User: The target is a bacterial GFA family protein: MSSKGITGQCLCGDIKLVVATPPDHFEACHCDMCRRWGGGAFLAFDGGCDVVVTGTPSVYDSSEWAERGFCGSCGSHLFYRIKQNQQYMLPMGLFPELKQTPFTQEIFIDEKPSYYGFANETKKMTGEEAFAAFAAQGRENEE
The starting binder is a nanobody: EVQLVESGGGVVQPGGSLRLSCVASRIDIKIAFMAWYRQTPGNQRDWLATIIPDGRTYYADSVKGRFTVSRDNAKNTVYLQMNSLRPEDTALYYCRDVFLKYWGQGTLVTVSS

The predicted pose of the binder on its target:
């Protein structure tokens, strides 16, 4: 595989995702909804708006601005997606090529429970700080 | 096409108050992250406040306690209430749809000495 484009899939293979621009970093989200959804921090990267999905994911309308996709057959969590612009946040684990991608950022650190932590050196932001950074930089806003 | 139109700027004395409005067209602010920024000449736009669809609000430290962001979904309008204004609040004020990355034209606030 070249550094252009990466492919991920659900556990059963029914749903495949192609991301045109591979990420240069990823983050963890510790918010209450992400932890309830996946059982822990959501380790994800910004896939942008040009993600191609093959197959038919089940979609849950999780908030007024976002939705979460999963495979109806095997239950694999596939994406968090912004409704307004169709921007995808994608689980790192779906993309086996991403073993070297730096873990640089943790958001909603104020919602992280005390029973876990990452040894990595990361920039840590509260939800308020993450919204401020997102608004100022035009970057994606995690919930 | 999306349009954001700010209004309500003007000249006010230090300690005064002003309410800015941002009327949106061709987007539904009900599902949007809407933010206010300000800019002085030669500088980047500074983030001030954001309101998200469920009504939660977030503020930069420089305006917390003095500025309040709110909205009226029926009028598709976002507001910025500015109290206890200072000369350093003099700037061009913009609203923004964060995910669609649209800006308005801005409305000028001058806090005269």
């Amino acid at each position: 595989m070249s550094s252009k484009g990466i492919t991920g899939q659900c556990l059963c293979g029914d749903i495949k995702l192609v991301v045109a621009t591979p990420p240069d970093h990823f983050e963890a989200c510790h918010c209450d909804m992400c932890r309830r959804w996946g059982g822990g921090a959501f380790l994800a990267f910004d896939g942008g708006c040009d993600v191609v999905v093959t197959g038919t994911p089940s979609v849950y309308d999780s908030s007024e601005w976002a939705e979460r996709g999963f495979c109806g057959s095997c239950g694999s969590h596939l994406f968090y997606r912004i409704k307004q612009n169709q921007q995808y946040m994608l689980p790192m684990g779906l993309f086996p090529e991403l073993k070297q991608t730096p873990f640089t950022q943790e958001i909603f650190i104020d919602e992280k429970p005390s029973y876990y932590g990452f040894a990595n050196e990361t920039k840590k932001m509260t939800g308020e700080e993450a919204f401020a950074a997102f608004a100022a930089q035009g970057r994606e806003n995690e919930e | 096409e999306v349009q954001l139109v700010e209004s309500g700027g003007g000249v006010v004395q230090p300690g005064g108050s002003l309410r800015l409005s941002c009327v949106a067209s061709r987007i539904d602010i009900k599902i949007a992250f809407m933010a206010w920024y300000r800019q002085t000449p030669g500088n980047q736009r500074d983030w001030l406040a954001t309101i998200i669809p469920d009504g939660r609000t977030y503020y930069a430290d420089s305006v917390k306690g003095r500025f309040t962001v709110s909205r009226d979904n029926a009028k598709n309008t976002v507001y910025l209430q500015m109290n206890s204004l200072r000369p350093e609040d003099t700037a061009l004020y913009y609203c923004r749809d964060v995910f669609l990355k649209y800006w308005g034209q801005g409305t000028l606030v001058t806090v005269s000495s």
Where do they meet?

Model: The site combines a helical stretch of the target, including E128, F131, F134 and A135, with loops carrying E64, W65, Q84 and N85. Numbering is sequential along each chain rather than following an antibody scheme. All structures and binding outcomes here are predicted, not measured. Each variant is compared with the reference, the best design so far.

User: What does I52R do?

Model: Binder I52, in CDR2, lies against target W65 and F131. Predicted affinity is about the same with arginine, so the starting design remains the reference. R52 touches both rings too, perhaps because its hydrocarbon stem substitutes for isoleucine.

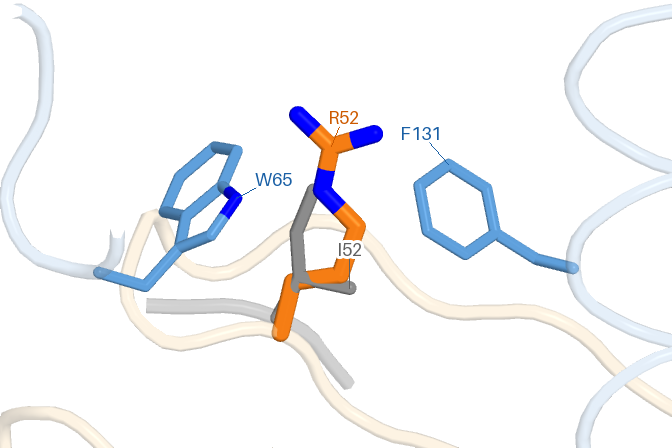
I52R is shown with the old side chain gray, the new one orange, and target W65 and F131 blue. The close-ups each come from a single predicted structure, whose polar contacts are dashed; the text follows the consensus of the predictions, so the two can differ.

User: And V98I?

Model: Binder V98, in CDR3, only grazes target F134 and A135. The variant ranks higher and becomes the reference. I98 rests against target A135, and binder F33, W47 and T50 gain helix contacts, although binder K64 loses its salt bridge to target E128. The extra carbon probably improves the fit against the helix.

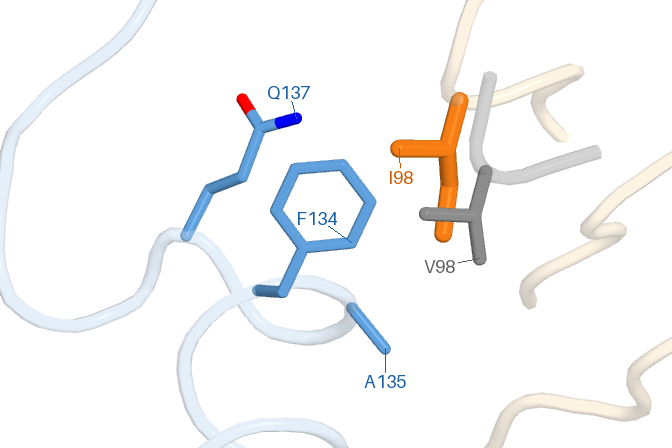
V98I is shown with target F134, A135 and Q137.

User: What about I52F?

Model: In this reference, binder I52 contacts just target F131. Phenylalanine is predicted to strengthen binding and is carried forward. It reaches target F131, F134 and A135, while binder T50 and Y58 gain hydrogen bonds to the target's A135 backbone and E128, respectively. A broad ring seems to suit this hydrophobic face.

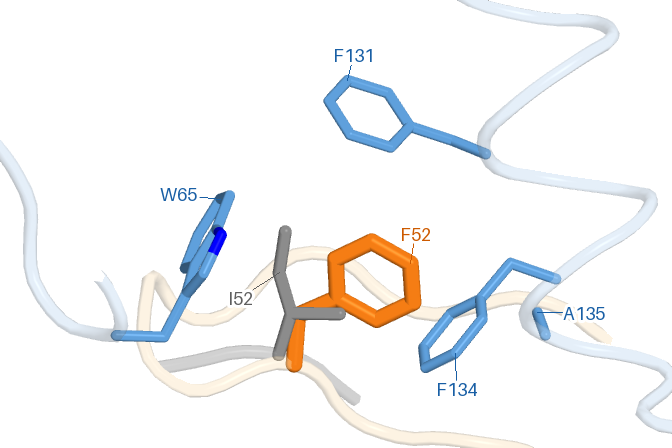
I52F is shown with target W65, F131, F134 and A135.

User: How does F52L compare?

Model: Binder F52 spans target F131, F134 and A135. Leucine ranks lower, so phenylalanine stays. L52 keeps only the contact with F131. Together with the isoleucine and arginine results, this suggests that neither hydrophobicity nor length alone matches the ring's coverage.

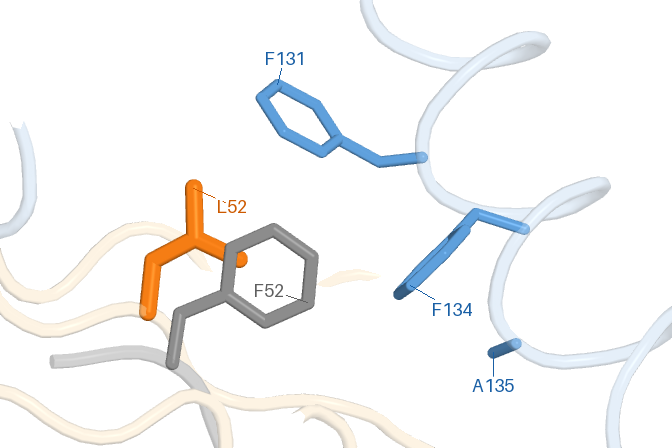
F52L is shown with target F131, F134 and A135.

User: What happens with G55S?

Model: Binder G55, in CDR2, has no consistent contact with the target. Serine is expected to hurt and is not kept. It makes no lasting contact either, and the small changes elsewhere offer no clear explanation. The loop may need a backbone shape that glycine adopts more easily.

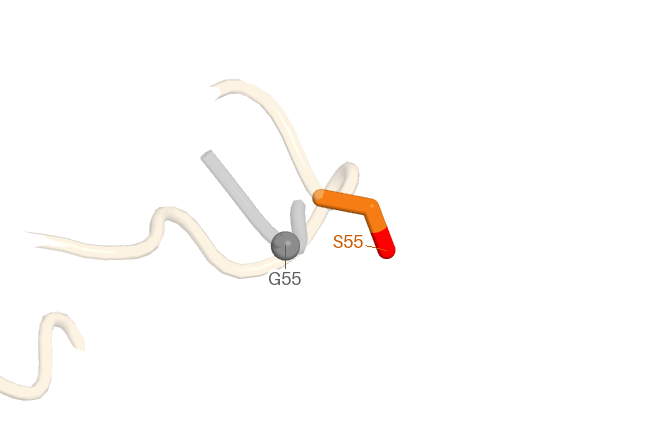
G55S is shown with no target residue near enough to draw.

User: And its neighbor, D54I?

Model: Binder D54 sits against target W65. Predicted affinity is much lower with isoleucine, and the reference stands. I54 still touches W65, but binder F52 loses target F134, and binder Y37 loses a hydrogen bond to the backbone of target Q137. A branched, nonpolar side chain may disturb how CDR2 settles.

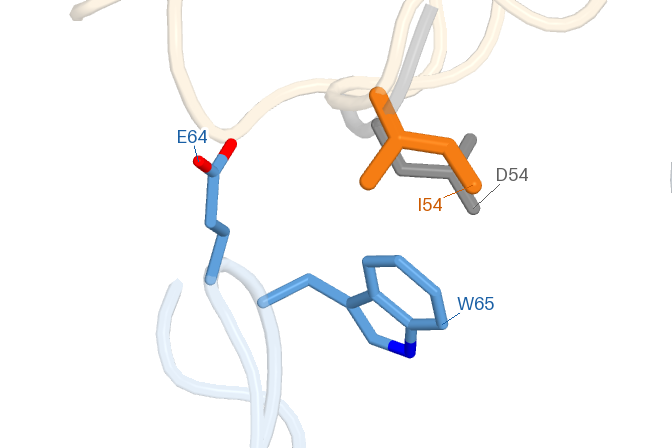
D54I is shown with target E64 and W65.

User: What about D54Y?

Model: This replaces the same aspartate beside target W65. The variant ranks far lower, so D54 stays. No reliable binding arrangement emerges, leaving no contacts to interpret. Both results at this position suggest a preference for a small polar residue.

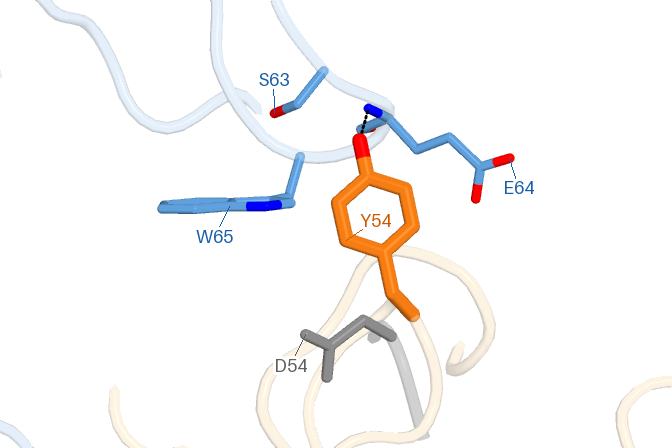
D54Y is shown with target S63, E64 and W65.

User: What does D97W do?

Model: Binder D97, in CDR3, hydrogen-bonds to target Q84. Tryptophan is predicted to weaken binding greatly and is dropped. The nanobody can no longer be placed with confidence. Losing the hydrogen bond, adding bulk, or both could be responsible.

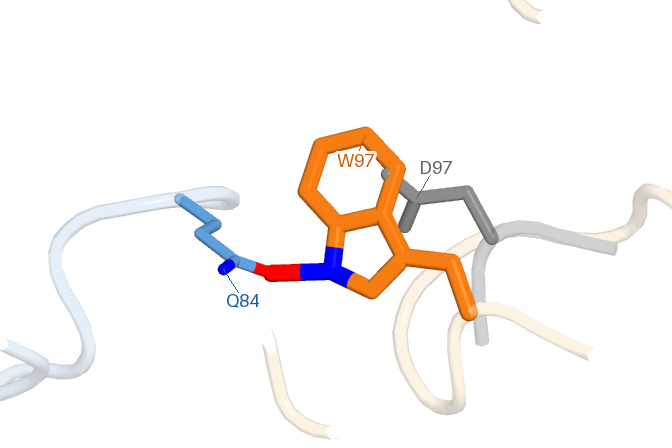
D97W is shown with target Q84.

User: How does A32K fare?

Model: Binder A32, in CDR1, lightly brushes target Q84. Lysine ranks lower, so alanine remains. K32 presses against Q84, while binder I31 and L100 lose their contacts with it. The longer side chain may displace useful neighbors.

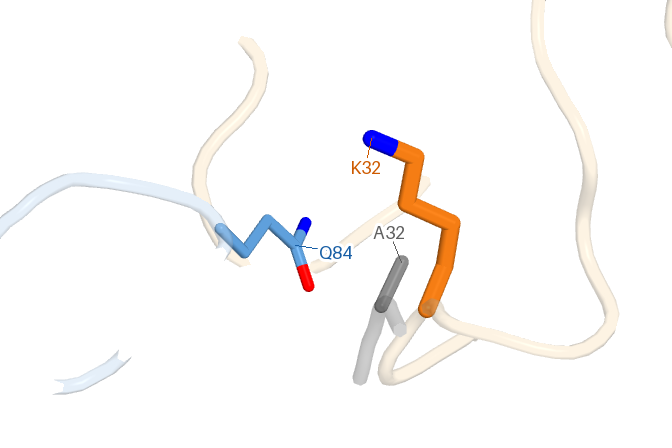
A32K is shown with target Q84.

User: And Y58I?

Model: Binder Y58, in CDR2, hydrogen-bonds to target E128 and lies along E128, F131, A132 and A135. The replacement is expected to hurt considerably and is not carried forward. I58 touches only target E128 and F131, without the hydrogen bond, and the nanobody shifts. Tyrosine's ring and hydroxyl probably help position it on the helix.

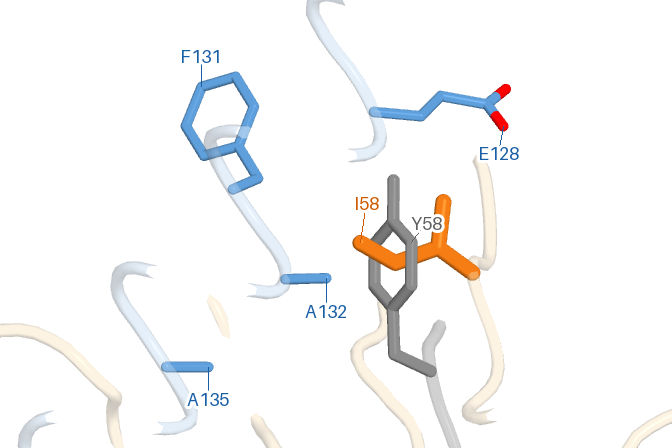
Y58I is shown with target E128, F131, A132 and A135.

User: What happens with F99H?

Model: Binder F99, in CDR3, contacts target I82, N85 and F134. Predicted affinity is essentially unchanged, and the reference keeps F99. Histidine meets the same three residues, which suggests that this spot tolerates a smaller, more polar ring.

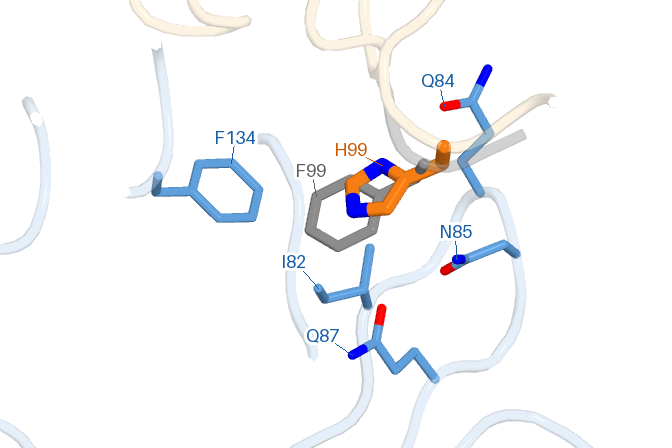
F99H is shown with target I82, Q84, N85, Q87 and F134.

User: What about K30S/F99L?

Model: Binder K30, in CDR1, has no stable target contact, while F99 touches target I82, N85 and F134. The pair ranks far higher and becomes the reference. S30 skims target E64, and L99 retains target N85 and F134 but loses I82. Binder F52 gains contact with target W65, and binder P53 with target E64. Smaller side chains may let the loops settle better, but neither replacement is tested alone, so neither can take the credit.

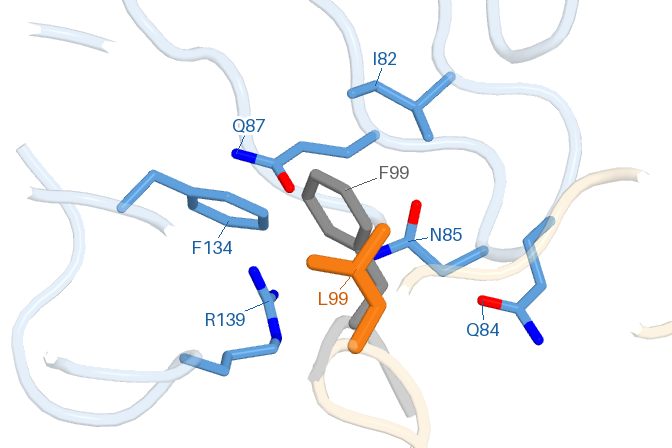
F99L is shown with target I82, Q84, N85, Q87, F134 and R139.

User: What does F33G do?

Model: Binder F33, in CDR1, bridges target W65 and F134. Glycine is predicted to weaken binding sharply, so F33 stays. The modelled complex is too uncertain to supply contacts. Removing the ring probably leaves a hydrophobic gap and may also loosen the loop.

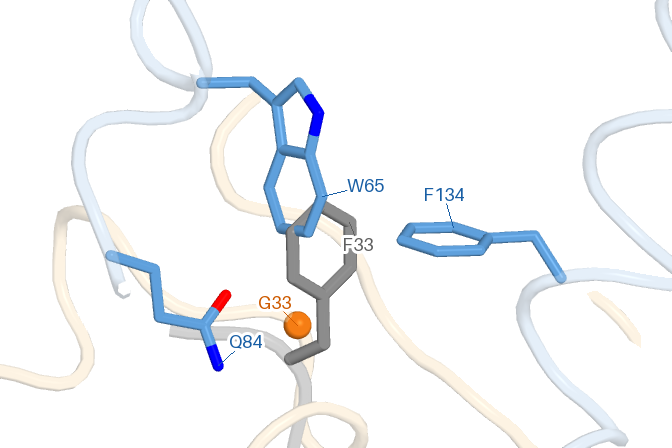
F33G is shown with target W65, Q84 and F134.

User: How does Y58N compare?

Model: Binder Y58 still hydrogen-bonds to target E128 and covers the helix through A135. Asparagine ranks lower and is not kept. N58 touches only target A135. As with isoleucine, the shorter side chain apparently cannot supply both broad packing and the hydrogen bond.

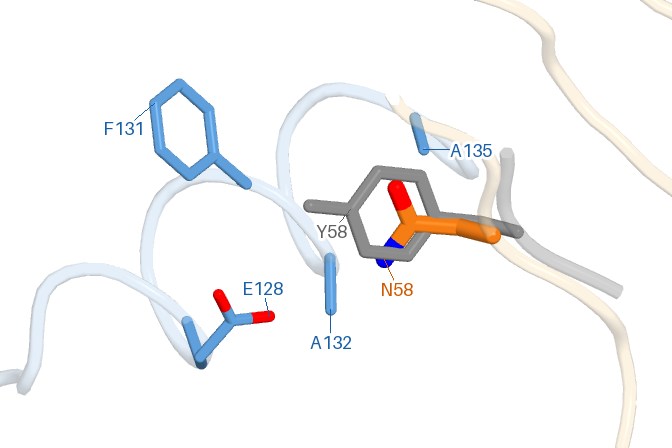
Y58N is shown with target E128, F131, A132 and A135.

User: And R56M/L100T?

Model: Binder R56, in CDR2, leans on target F131, and binder L100, in CDR3, on target Q84 and N85. Predicted affinity is lower for the pair, so the reference holds. M56 has no persistent contact, T100 scarcely reaches target Q84, and binder Y58 loses its hydrogen bond to target E128. Thinner packing in both regions is a plausible cause, though the two effects cannot be separated.

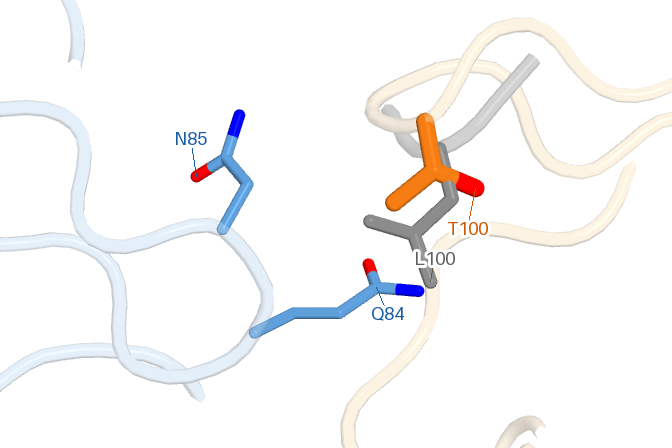
L100T is shown with target Q84 and N85.

User: Which design is best overall?

Model: The nanobody carrying K30S/I52F/V98I/F99L ranks far higher than the start, and its interface is predicted with confidence. Its sequence is: EVQLVESGGGVVQPGGSLRLSCVASRIDISIAFMAWYRQTPGNQRDWLATIFPDGRTYYADSVKGRFTVSRDNAKNTVYLQMNSLRPEDTALYYCRDILLKYWGQGTLVTVSS

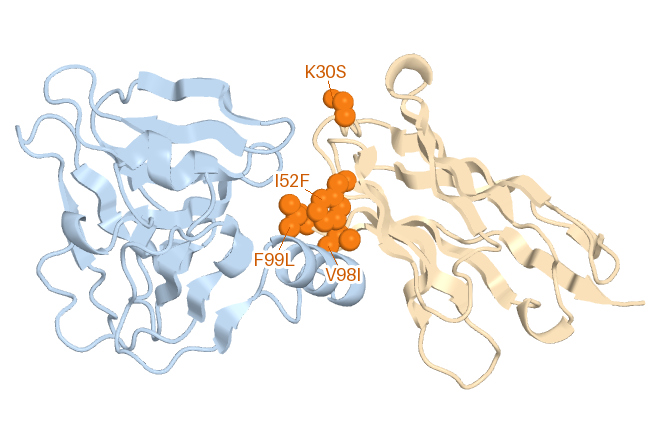
The whole final complex is shown with the target pale blue, the binder pale orange, and side chains that differ from the start as orange spheres.

User: What does this target want from a binder?

Model: The predictions favor aromatic coverage of the target's hydrophobic patch of W65, F131, F134 and A135. Binder F33 and F52 connect W65 to the helix, while binder Y58 lies along the helix and hydrogen-bonds to target E128. Binder W47 and T50 add hydrogen bonds to the backbone of target A135.

In CDR3, they favor D97 as a partner for target Q84 and isoleucine at 98 against the helix. Binder position 99 is more tolerant, with leucine favored in combination with S30. Binder R56 and L100 appear worth keeping, on evidence from a paired replacement only.

The predictions also favor retaining binder D54 and G55, even though D54 sits near the like charge of target E64. They argue against bulky replacements at binder positions 32, 54 and 97, and against removing the rings at 33, 52 and 58.